The binder covered a surface of the target, a bacterial type II toxin-antitoxin system RelE/ParE family toxin, formed mainly by a loop near the N terminus and one face of a helix. The loop offered backbone groups and nonpolar side chains, while the helix ran from small and hydrophobic residues to a cluster of arginines.

Target sequence: MAWTIDDSQPRILYNKDKHVAVTASAMSKYHEWRREIVRGTDPKNAADKVGDMHYEQLGGKHKGIYTIRLSQEHRVAFTINSTLQQVSVISIGGHFPPG

Starting binder sequence: MTKEELIAKGRRLFRRGYRYAREAERLDMEDKFFVFAWTVVFGILHVLASDKLKELTDDELQAIIDPFERALDDIEARIRAAQQ

Folding the sequences together gives this model.
Amino acid sequence: MAWTIDDSQPRILYNKDKHVAVTASAMSKYHEWRREIVRGTDPKNAADKVGDMHYEQLGGKHKGIYTIRLSQEHRVAFTINSTLQQVSVISIGGHFPPG
Amino acid sequence: MTKEELIAKGRRLFRRGYRYAREAERLDMEDKFFVFAWTVVFGILHVLASDKLKELTDDELQAIIDPFERALDDIEARIRAAQQ
Repeated sequence: MAWTIDDSQPRILYNKDKHVAVTASAMSKYHEWRREIVRGTDPKNAADKVGDMHYEQLGGKHKGIYTIRLSQEHRVAFTINSTLQQVSVISIGGHFPPG
Repeated sequence: MTKEELIAKGRRLFRRGYRYAREAERLDMEDKFFVFAWTVVFGILHVLASDKLKELTDDELQAIIDPFERALDDIEARIRAAQQ
């Protein structure tokens, strides 16, 4: 069963006091990661292939939420449904959780 | 157009651009096109989420939205060419 990714309704976040847009270079990393998942790779191995994405699972009340780094300013937060092999993107840009 | 109308238009532009990006993915178009397309598509959402949105005049927001619409028209044209 191939992996899929749903990024149709992400929240867009900014770091507090910094309104740095998600740059083309950050979106290039997002595209590389997304493309590996669409090609059938799980999100962790996809992040490893792209490199320097700092794949991690959040703790506490955010357990089950994962993040990858696009740039110093911007992350992607997502969840994983292991049964369906689906990545669901929660947010693009900024740091999750906000604030 | 009013700011309210421009915000609604921006959301429609996002949905339209997201469909284009998904079509480009299905067509396996080149990576440079994808980077451009995703930057435009999610760039619209970044504008709409900005805290500075409330400080913009209608004309200022129009000037920001118009280039996104033109970029989406170009993206659509490139997708249609690739479909042939």

All structures here were computed, so every effect on binding is a prediction, not a measurement. Each mutant was compared with its parent, the best design up to that point.

A49Q was predicted to boost binding and was carried forward. On the binder's second helix, Ala49 had rested against target Ile12. Glutamine hydrogen-bonded to the backbone of target Pro10 and Ile12 and lay along Arg11. Its amide, both a donor and an acceptor, probably suited the exposed backbone of this loop.

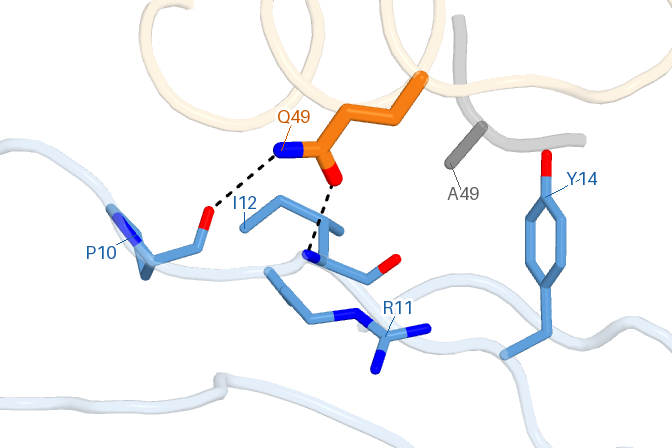
A49Q beside target Pro10, Arg11 and Ile12, with the old side chain in gray, the new one in orange and target residues in blue. Each close-up shows one of several predicted models, with close polar atoms joined by dashes; the text counts only contacts that most of the models share.

L45Y made the design less likely to bind, by the model. Binder Leu45 had nestled against target Pro10 and Ile12, and the tyrosine mutant could not be placed reliably. A larger ring with a polar tip may have fitted this nonpolar patch poorly.

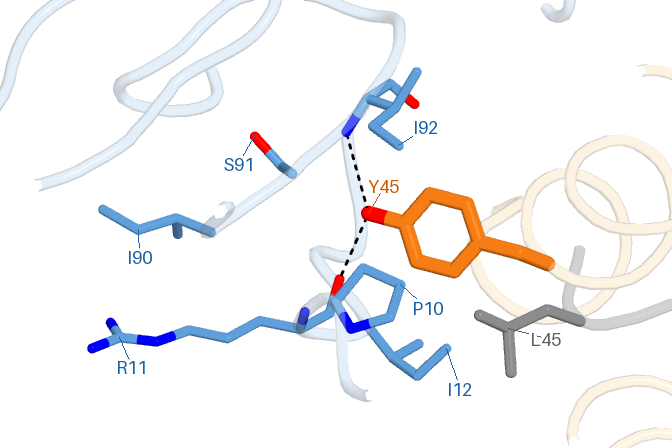
L45Y near target Pro10, Ile12 and Ile92.

Q49W was predicted to diminish binding sharply. The model settled on no dependable arrangement, but tryptophan lacks the amide with which binder Gln49 had engaged the backbone of target Pro10 and Ile12, and its bulk may also have crowded the loop.

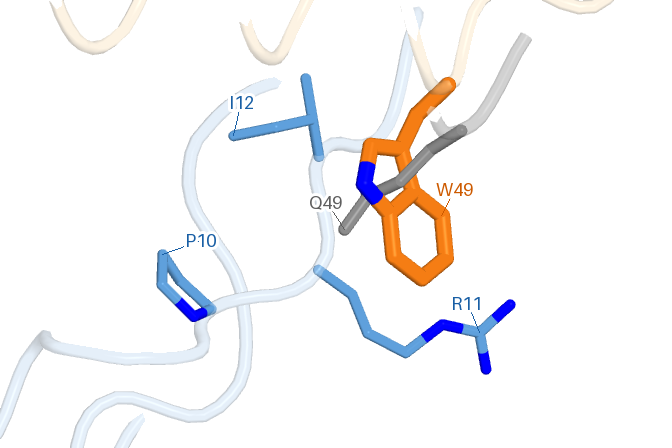
Q49W with target Pro10, Arg11 and Ile12.

With F14L, modelled binding became far less likely. Phe14, on the binder's first helix, had only grazed target Ser8, and the mutant gave no trustworthy complex. So slight a contact did not explain so large a loss.

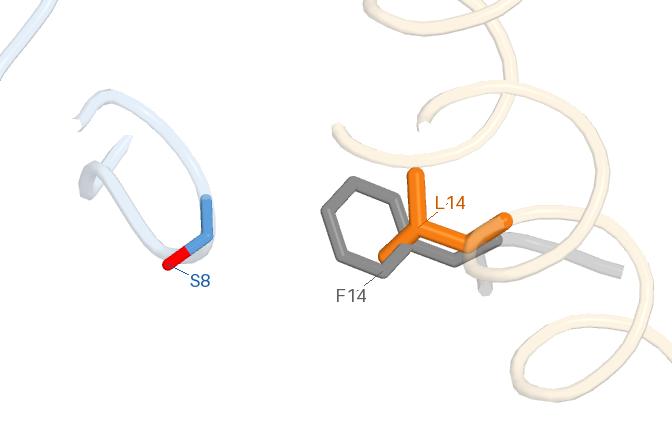
F14L next to target Ser8.

Y18L greatly diminished predicted binding. Binder Tyr18 had hydrogen-bonded to target Asp7 while leaning on Asp7 and Ser8. The mutant's placement was uncertain, but leucine has neither the hydroxyl nor the flat ring, and losing either could have loosened the hold on the loop.

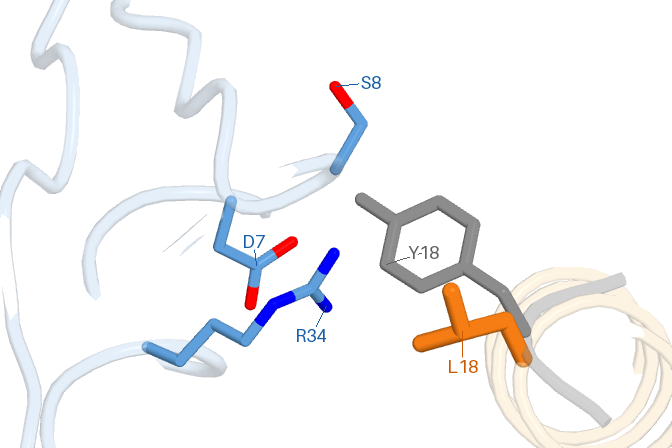
Y18L among target Asp7, Ser8 and Arg34.

The D31L mutant was less likely to bind, according to the model. Binder Asp31 had formed a salt bridge with target Arg35 and both touched and hydrogen-bonded to His31. Leucine merely brushed target Ser28 and His31. Binder Asp28 picked up a bridge to target Arg35, apparently too little to make up for a nonpolar residue at this polar site.

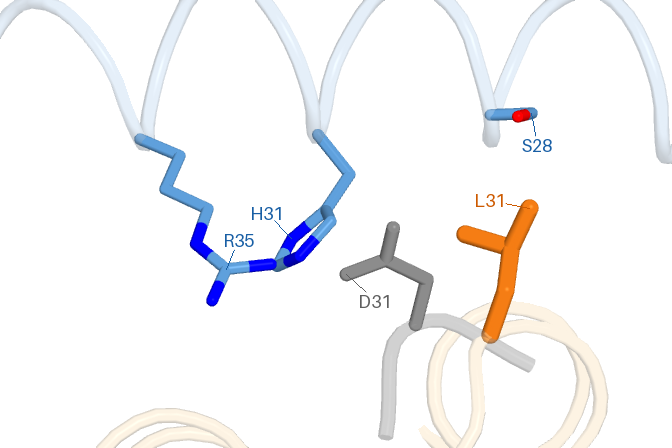
D31L facing target Ser28, His31 and Arg35.

V35F was expected to diminish binding. Binder Val35 had fitted against target Met27, Ser28 and His31, whereas phenylalanine kept only a glancing contact with Ser28. Target His31 lost its contacts with binder Asp31 and met binder Trp38 and Phe42 instead, suggesting that the larger ring disturbed how the helices sat together.

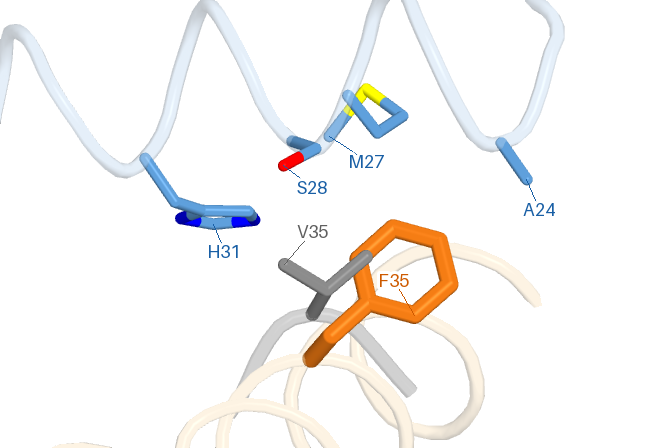
V35F opposite target Ala24, Met27, Ser28 and His31.

W38E left predicted binding about the same, and the parent was retained. Binder Trp38 had lain against target Arg34. Glutamate formed a salt bridge with that arginine and touched target Met27 and Tyr30, but also approached the negative Asp7. Attraction and repulsion may have roughly cancelled.

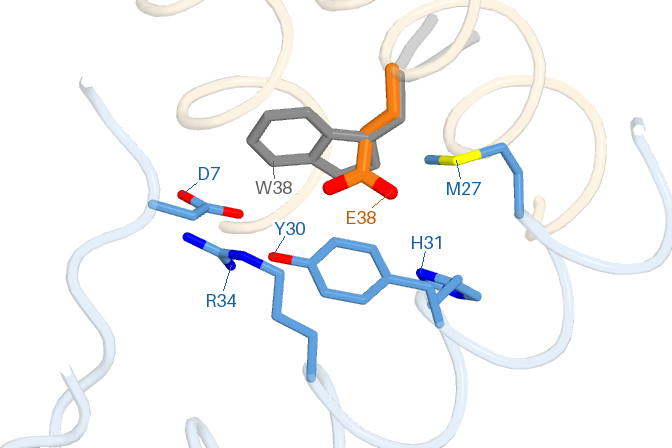
W38E amid target Asp7, Met27, Tyr30 and Arg34.

By the model, E25T lowered the likelihood of binding. Binder Glu25 had paired with target Arg34 and rested on Val38. No reliable complex emerged for the mutant, although a short, neutral threonine could not have preserved the salt bridge.

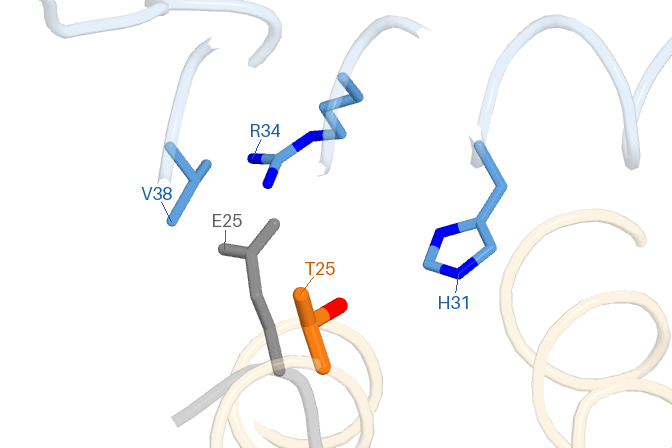
E25T near target Arg34 and Val38.

F14H boosted predicted binding and joined A49Q in the parent. Where phenylalanine had scarcely reached target Ser8, histidine hydrogen-bonded to its backbone, and binder Leu45 gained a contact with target Gln9. A ring bearing polar nitrogens seemed a better match for this edge of the loop.

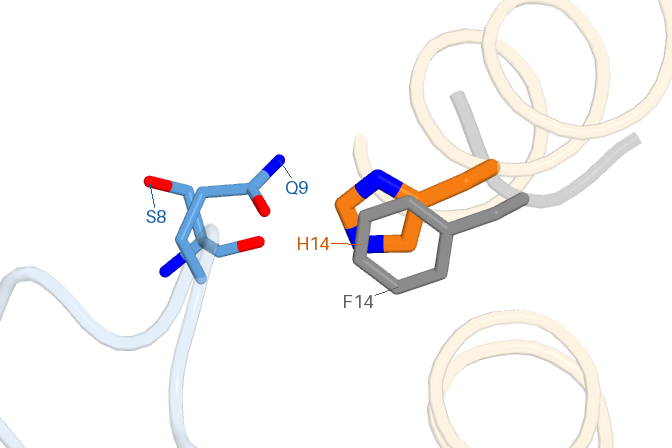
F14H beside target Ser8 and Gln9.

H46G made the design far more likely to bind, by the model, and was kept. Binder His46 had pressed against target Ile12, while glycine made only faint contact with Ile12 and Tyr14. The contacts did not account for the gain. Possibly the histidine ring had sat awkwardly against the loop, since a side chain that touches the target does not necessarily help.

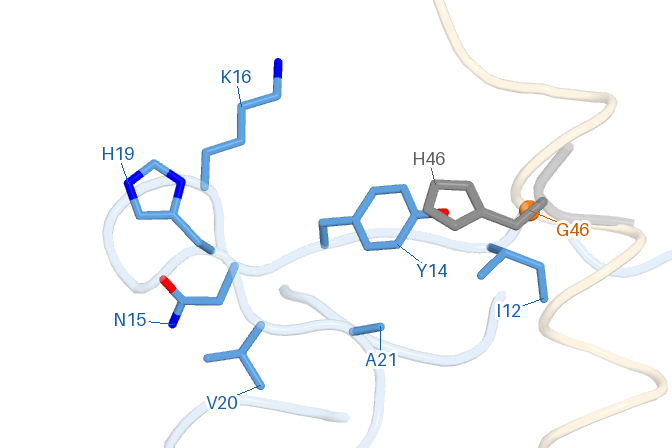
H46G with target Ile12, Tyr14 and nearby residues.

For E25D, the model predicted strongly diminished binding. Aspartate kept the salt bridge to target Arg34 but lost Val38. Elsewhere, binder Asp31 no longer packed against target His31, and binder Trp38 exchanged target Met27 for Asp7. Holding the bridge with a side chain one carbon shorter may have pulled the neighboring interface out of position.

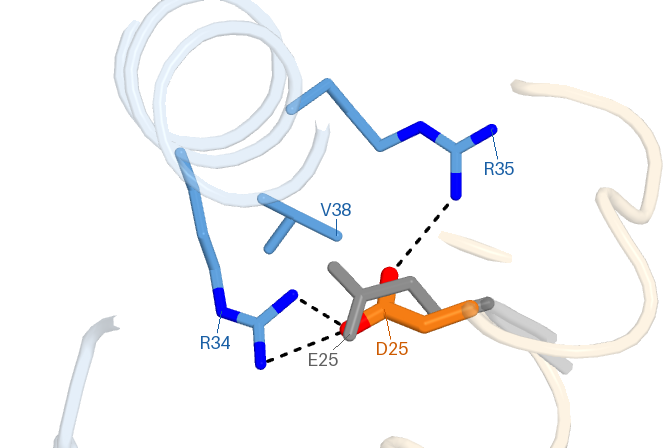
E25D facing target Arg34, Arg35 and Val38.

H14N was less likely to bind than its parent in the model. Asparagine hydrogen-bonded to target Gln9 in place of histidine's bond to the Ser8 backbone. Polarity alone thus seemed insufficient, and the particular partner or the ring's shape probably mattered.

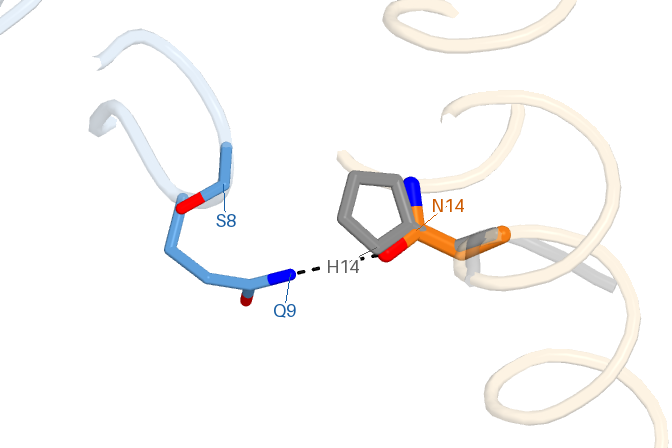
H14N alongside target Ser8 and Gln9.

F34Y was computed to diminish binding steeply. Both rings lay against target His31, but with tyrosine, binder Asp31 lost its packing against that histidine and binder Val35 lost target Ala24. The added hydroxyl may have nudged the binder's second helix from its seat.

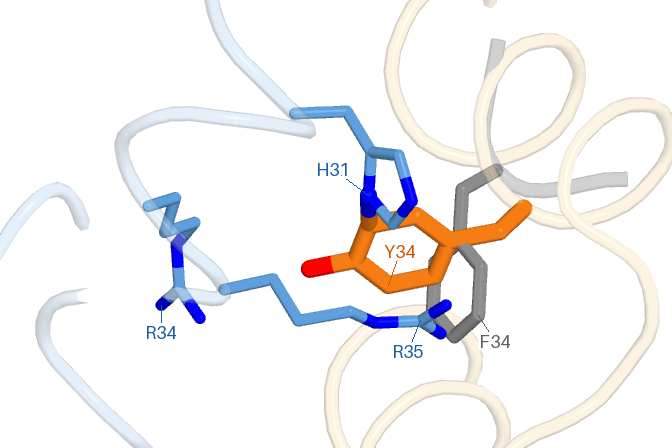
F34Y near target His31, Arg34 and Arg35.

With E25N, predicted binding diminished. Asparagine made no salt bridge to target Arg34 and only skimmed Val38. Binder Arg22 was no longer close to the like charge of target Arg34, but any relief apparently failed to compensate for glutamate's lost charge and reach.

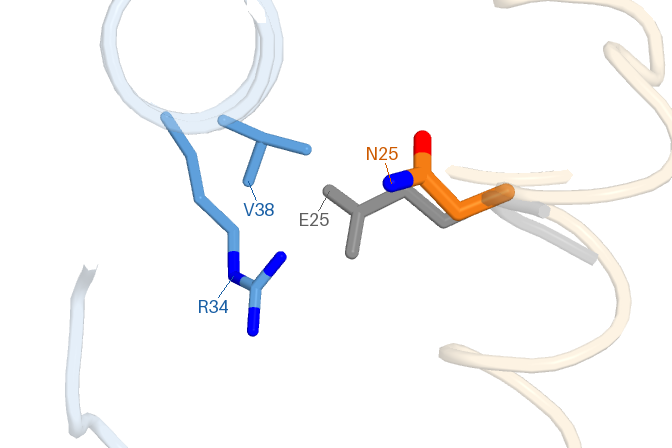
E25N with target Arg34 and Val38.

F34M was predicted to boost binding and became part of the parent. Methionine preserved the contact with target His31, and binder Glu25 now packed against target Arg34 as well as pairing with it. A flexible, nonpolar chain may have let its neighbors settle better than either aromatic ring had.

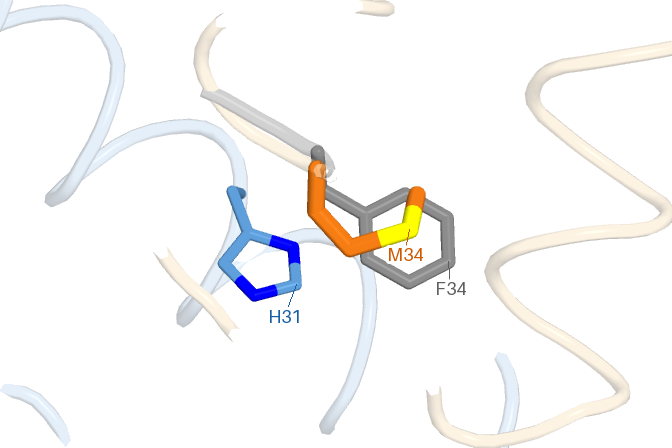
F34M beside target His31.

The D28M mutant was about as likely to bind as the parent, by the model, and was not adopted. In the binder's loop, Asp28 had formed a salt bridge with target Arg39, which methionine hardly touched. That bridge probably contributed little, as is common for charge pairs exposed to water.

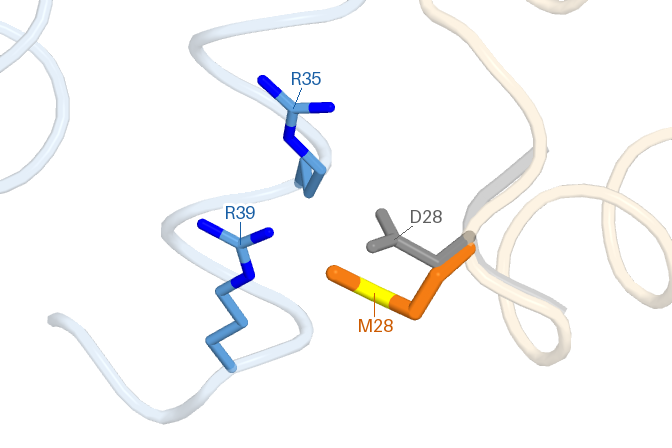
D28M near target Arg35 and Arg39.

G46K made no appreciable difference to predicted binding, so glycine stayed. Lysine lay along target Ile12 and Tyr14 and hydrogen-bonded to Tyr14, where glycine had made little contact. The added contacts may have been offset by the cost of ordering a long chain. Tolerance of lysine also suggested that histidine's drawback had been its shape or chemistry more than its size.

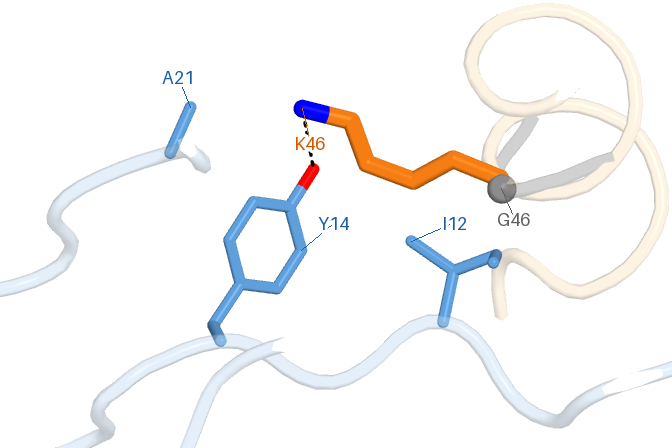
G46K with target Ile12, Tyr14 and Ala21.

The best design of the series carried the changes F14H/F34M/H46G/A49Q. By the model, it was far more likely to bind than the starting design, and its interface was predicted with confidence.

Final binder sequence: MTKEELIAKGRRLHRRGYRYAREAERLDMEDKFMVFAWTVVFGILGVLQSDKLKELTDDELQAIIDPFERALDDIEARIRAAQQ

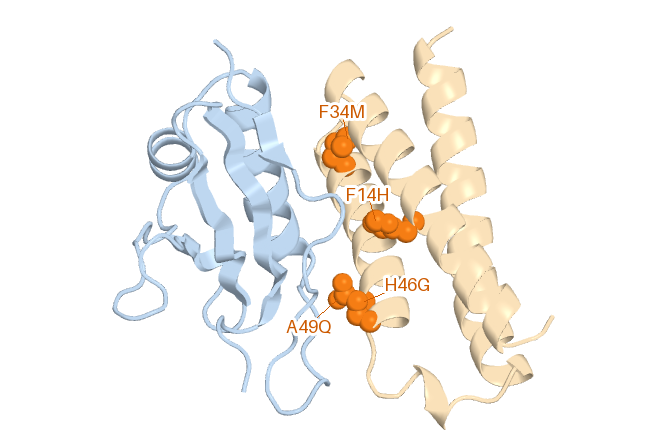
The whole final complex, with the target in pale blue, the binder in pale orange and side chains that differ from the start as orange spheres.

Along the target's loop, the predictions favored well-placed hydrogen bonds: binder Gln49 to the backbone of target Pro10 and Ile12, binder His14 to the backbone of target Ser8, and binder Tyr18 to target Asp7. For packing they preferred moderately sized nonpolar side chains, with binder Leu45 on the loop and binder Val35 and Met34 on the target's helix. Binder Phe42 spanned both regions, although it was never varied. Opposite target Arg34 and Arg35, they favored the binder's acidic Glu25 and Asp31, with glutamate's full length apparently needed at position 25.

Binder position 46 did about equally well with glycine or lysine, and positions 28 and 38 tolerated methionine and glutamate, respectively. The predictions argued against histidine at 46, bulky aromatics at 35, 45 and 49, tyrosine at 34, leucine at 14, 18 or 31, asparagine at 14, and shorter side chains at 25.